The target is an FAD-dependent blue-light sensor from Arcticibacter, possibly a single domain of it.

Target sequence: MLYSLIYFSTCTSLMRPEDLKLLSKQSARFNTENDLTGMLVYVEGRSVKYTEGRFMQILEGSRFMVQRVFSKIKEDCRHHQIVVLKEQAIKRREFRAWSLGFEILDLDKDRRLQEFFQLDSHILKSEEFKATNVPLIFLKSFYKSLFNIPEVETETSELRGFVQAH

Starting minibinder sequence: ENYYYNADDEDGRFRPMPPESRYYFSLALILFVKGVRLLASGDNSPDSLKKLMREFEELDEEFERARRR

Every structure and effect described here is predicted, and none rests on a binding measurement.

The first variant swaps Ser21Asp in the binder's first helix, and predicted affinity falls sharply. Serine donates a hydrogen bond to the backbone of target Ser145, whereas aspartate touches that residue without bonding. A negative charge held against the target without a partner is a likely cost. The starting design remains the parent sequence.

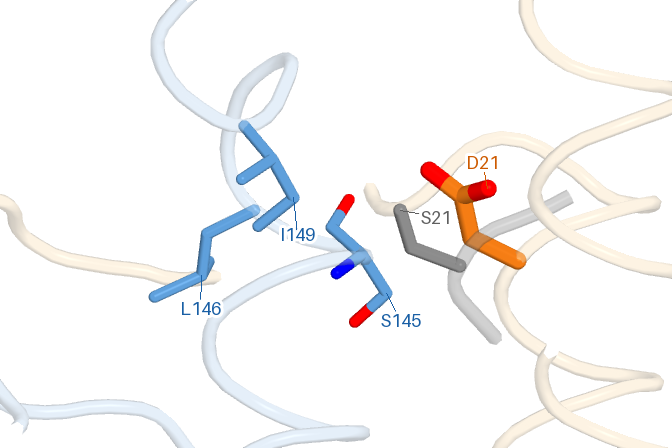
Ser21Asp near target Ser145, Leu146 and Ile149, with the old side chain gray, the new one orange and target residues blue. Here and below, any dashes link polar atoms that lie close in one sampled model; the text counts only contacts that most of the models share.

With Leu39Val, farther along that helix, predicted affinity rises. Valine keeps leucine's contacts with target Glu128 and Phe129 and adds Ile123, suggesting that a shorter, branched side chain fits this spot more closely. The swap enters the parent sequence.

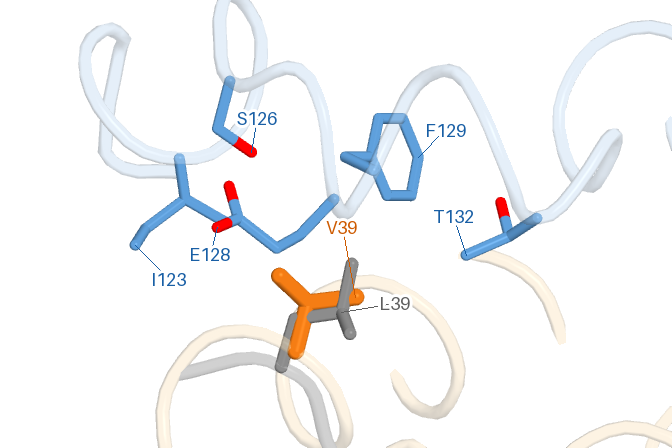
Leu39Val with target Ile123, Glu128 and Phe129.

Phe56Met and Ala66Tyr together, both in the second helix, lower predicted affinity. Phenylalanine rests against target Ile137 and Phe138; methionine keeps Ile137 but trades Phe138 for Val134. Position 66 has no lasting target contact in either form. The lost aromatic contact may matter, although the swaps are not separated here. Both are discarded.

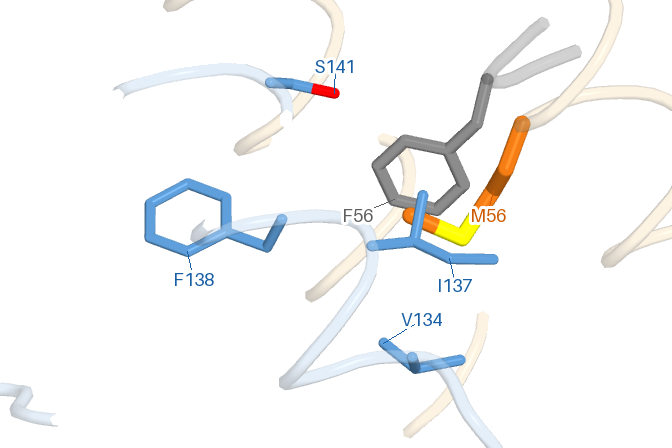
Phe56Met beside target Val134, Ile137 and Phe138.

Pairing Glu20Lys with Ala28Asn in the first helix leaves predicted affinity about the same. Neither residue at position 20 engages the target steadily, and asparagine at 28 simply inherits alanine's contact with target Phe138. The parent sequence stands.

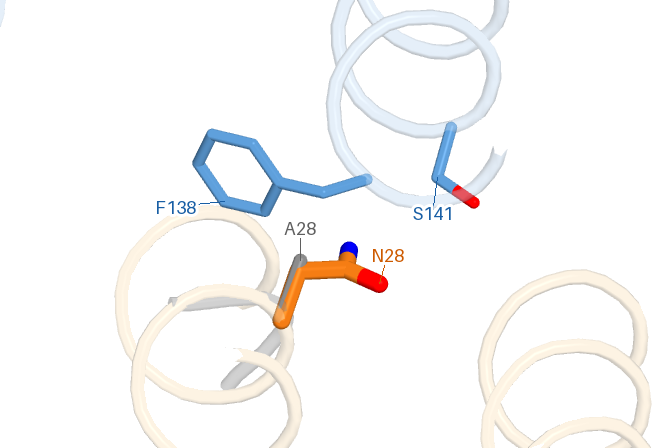
Ala28Asn next to target Phe138 and Ser141.

Predicted affinity falls steeply when Phe32Asp is combined with Val36Thr, and the variant is rejected. No reliable pose emerges, so its contacts are unknown. In the parent sequence, Phe32 sits among target Met56, Phe116, Leu119, Phe129, Val134, Pro135 and Phe138, while Val36 meets Leu119, Ile123, Leu124 and Phe129. A carboxylate and a hydroxyl would be costly to bury in such nonpolar surroundings, though each swap's share is unclear.

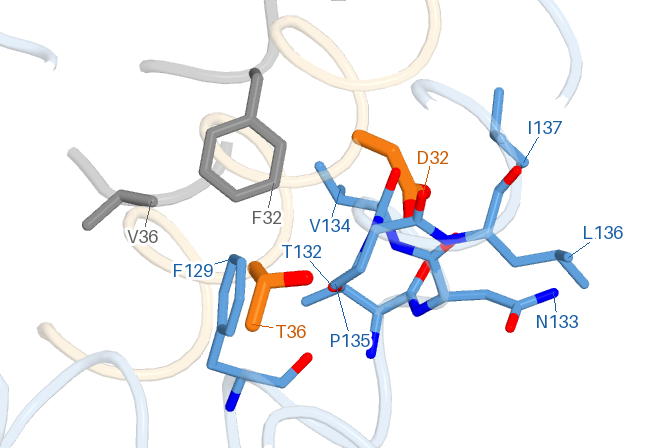
Phe32Asp and Val36Thr laid onto the earlier design's pose, near target Phe129, Val134 and Pro135.

Glu1Asp has no appreciable effect on predicted affinity. Both acidic residues only graze target Phe102 and Ile104 from the binder's N-terminus, so shortening the side chain changes little. Glu1 stays.

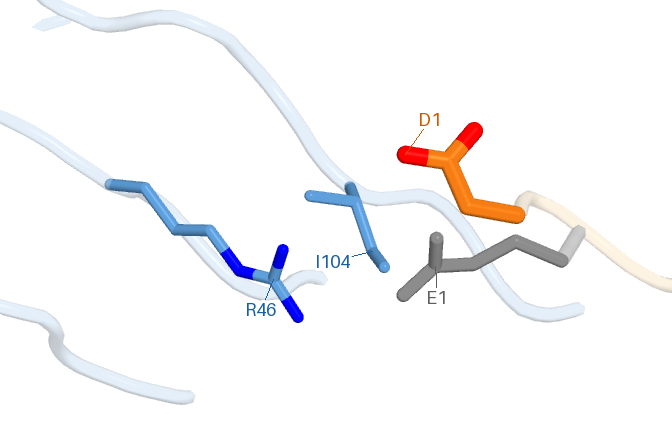
Glu1Asp near target Arg46 and Ile104.

The next variant carries Ala28Leu and Ile30Pro in the first helix, and predicted affinity rises. Where alanine reaches only target Phe138, leucine also reaches Ser141 and Phe142. Proline preserves isoleucine's contacts with target Arg112 and Leu113, despite often straining helices. Fuller nonpolar packing at 28 is a plausible explanation, but neither swap is tested alone. Both are carried forward.

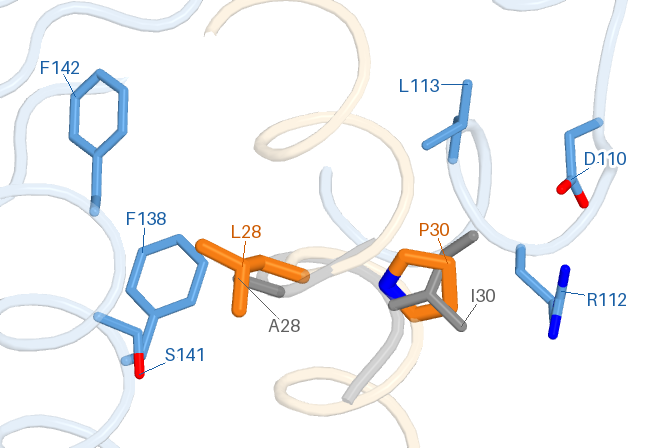
Ile30Pro and Ala28Leu with target Arg112, Leu113, Phe138, Ser141 and Phe142.

After Ser26Arg, also in the first helix, predicted affinity holds roughly level. Serine hardly meets target Leu113, while arginine forms a salt bridge with Glu103, hydrogen-bonds to the Ile104 backbone and lies against Leu105. Losses elsewhere may offset these gains, since binder Asn2 and Asn6 give up hydrogen bonds to target Ile104 and Ser99. The swap is not kept.

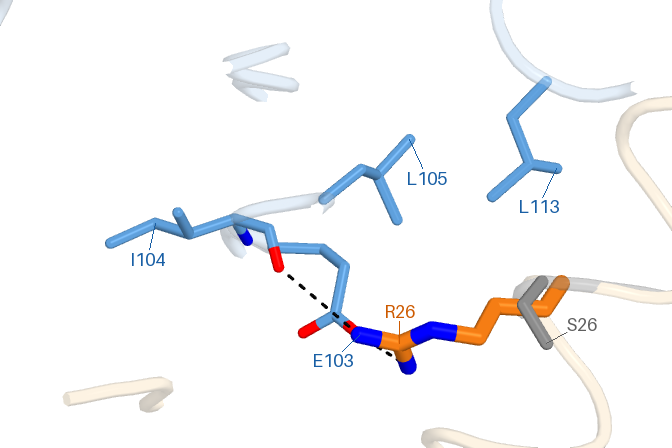
Ser26Arg beside target Glu103, Ile104 and Leu105.

Phe56Arg causes a large fall in predicted affinity. Arginine retains the contact with target Ile137 but loses Phe138, and it brings a charge to a nonpolar patch, which probably compounds the loss. The parent sequence keeps its phenylalanine.

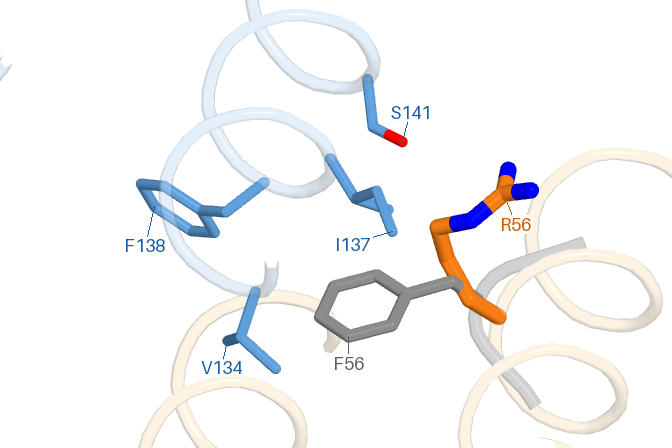
Phe56Arg against target Val134, Ile137 and Phe138.

With Phe56Leu, predicted affinity also falls, though less far. Leucine likewise touches target Ile137 without reaching Phe138. Every replacement tried here loses Phe138, which suggests that the ring's size and shape matter beyond hydrophobicity. Phe56 is retained.

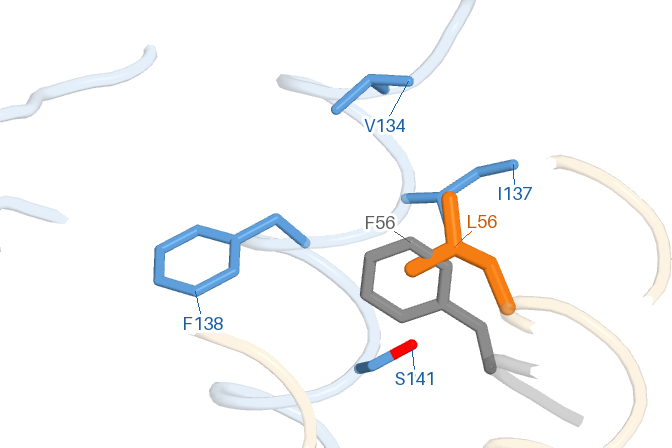
Phe56Leu near target Val134, Ile137 and Phe138.

Tyr24His, in the first helix, raises predicted affinity. Tyrosine leans on target Ser141 and Ser145; histidine keeps the Ser145 contact and hydrogen-bonds to Ser141. Binder Asp60 also regains a hydrogen bond to that serine. A compact polar ring appears to suit these hydroxyl groups, and the variant becomes the parent sequence.

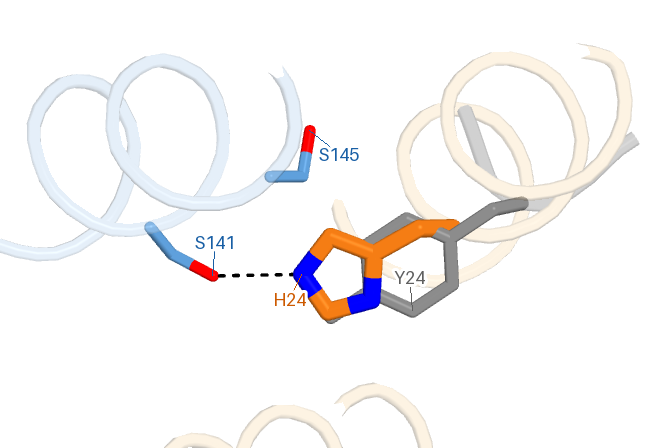
Tyr24His with target Ser141 and Ser145.

Combining Asn2Arg, near the N-terminus, with Phe25Tyr, in the first helix, sends predicted affinity sharply down. Arginine still touches target Glu103 but lacks asparagine's hydrogen bonds to it and to the Ile104 backbone. Tyrosine keeps target Glu103 and Phe142 and bonds to Ser145, yet loses phenylalanine's contacts with Val41, Val43 and Phe138. Its hydroxyl may pull the ring out of this nonpolar pocket, but either swap could be responsible. Neither is adopted.

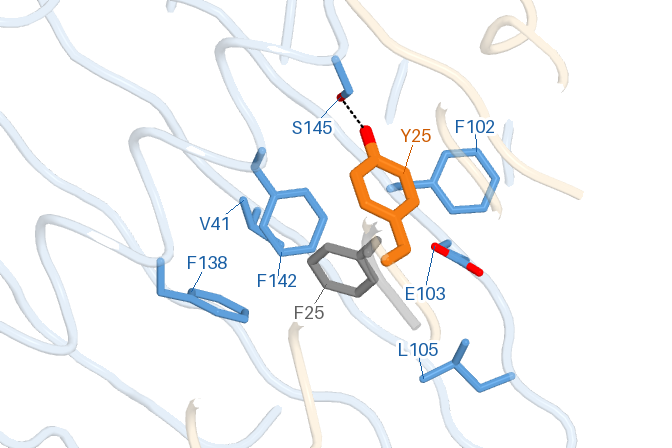
Phe25Tyr among target Val41, Glu103, Phe138, Phe142 and Ser145.

Asp11Pro and Phe14Leu, in the loop before the first helix, together raise predicted affinity. Aspartate has no persistent target contact, whereas proline settles against target Lys25, Ala28 and Arg29. At 14, phenylalanine's contacts with target Lys21, Ser24 and Lys25 give way to leucine's with Leu20 and Lys21. Proline may stiffen the loop while adding contact surface, although the credit cannot be divided. Both swaps join the parent sequence.

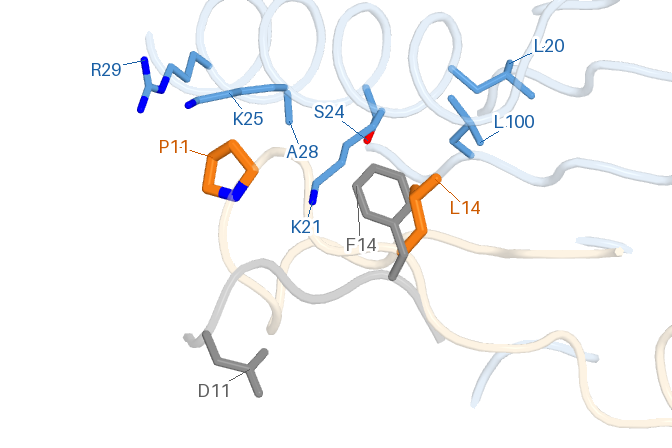
Phe14Leu and Asp11Pro beside target Leu20, Lys21, Lys25, Ala28 and Arg29.

Ser21Ile leaves predicted affinity essentially unchanged. The hydrogen bond to the target Ser145 backbone disappears, but isoleucine nestles against Phe142, Ser145 and Leu146. Nonpolar contact apparently can replace that bond, so the earlier aspartate penalty probably reflects charge or a loss left uncompensated. Ser21 remains.

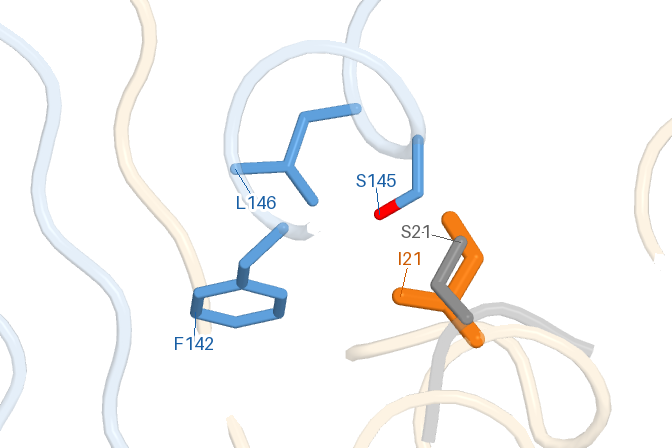
Ser21Ile with target Phe142, Ser145 and Leu146.

Predicted affinity falls with Leu14Tyr in the loop and Leu29Ile in the first helix. Tyrosine loses target Leu20, still touches Lys21, and hydrogen-bonds to Ser24 and the Lys21 backbone. Isoleucine meets the same target residues as leucine: Leu105, Leu113, Phe116 and Phe138. Binder Asn2 also loses its bond to the target Ile104 backbone. These mixed changes do not clearly explain the result, and both leucines stay.

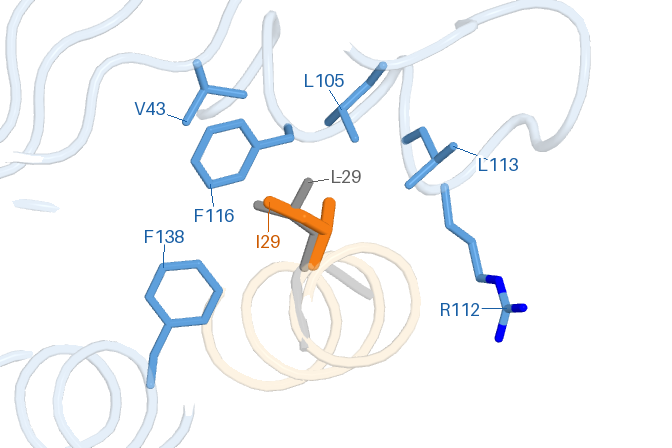
Leu29Ile among target Leu105, Leu113, Phe116 and Phe138.

Glu1Arg makes little difference to predicted affinity. Glutamate only brushes target Phe102 and Ile104, and arginine places a positive charge near target Arg46. A mobile terminus may be able to ease that repulsion. The swap is dropped.

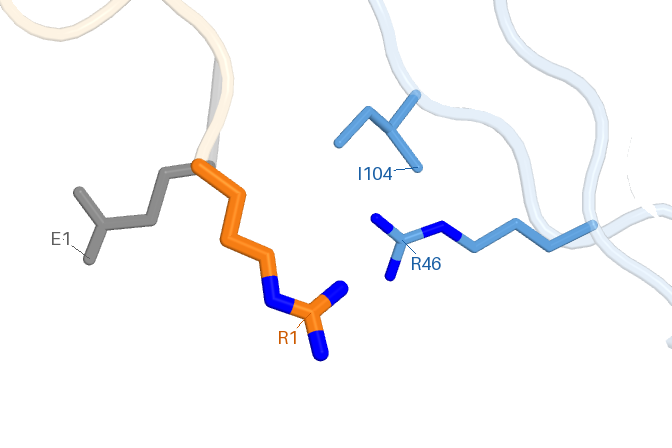
Glu1Arg near target Arg46 and Ile104.

The best design overall carries Asp11Pro, Phe14Leu, Tyr24His, Ala28Leu, Ile30Pro and Leu39Val. Its predicted affinity is far above that of the starting design, and its interface is modelled with confidence.

Final sequence: ENYYYNADDEPGRLRPMPPESRYHFSLLLPLFVKGVRLVASGDNSPDSLKKLMREFEELDEEFERARRR

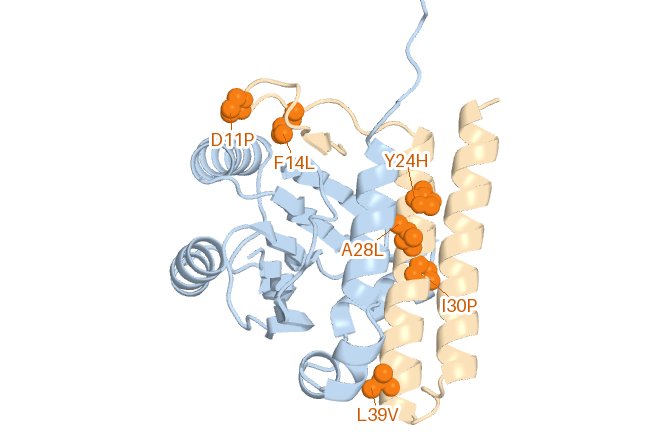
The final complex, with the target pale blue, the binder pale orange and side chains that differ from the start shown as orange spheres.

Against this target, the predictions favor a nonpolar face on the binder's first helix. Phe25 reaches target Val41, Val43, Phe138 and Phe142, Leu28 and Leu29 flank Phe138, and Phe32 fills the hydrophobic site between Phe116, Phe129 and Phe138. Compact valines at 33, 36 and 39 extend this face over target Leu119 and Ile123. On the second helix, position 56 does best as phenylalanine against target Ile137 and Phe138.

Around that core, the predictions favor histidine at 24 to bond with target Ser141, and serine or isoleucine at 21. The loop pair Pro11 and Leu14 suits the target helix spanning Leu20 to Arg29. The modelled interface also retains Asn2's hydrogen bonds, backbone pairing of binder Tyr3 and Tyr5 with target Phe102 and Leu100, and salt bridges from binder Arg37 and Asp60 to target Glu115 and Lys144. Position 1 tolerates either charge. The predictions argue against aspartate at 21, arginine or leucine at 56, polar residues at 32 and 36 together, and the pairs Asn2Arg with Phe25Tyr and Leu14Tyr with Leu29Ile. Added hydrogen bonds or salt bridges do not by themselves guarantee higher predicted affinity, especially when existing contacts are lost.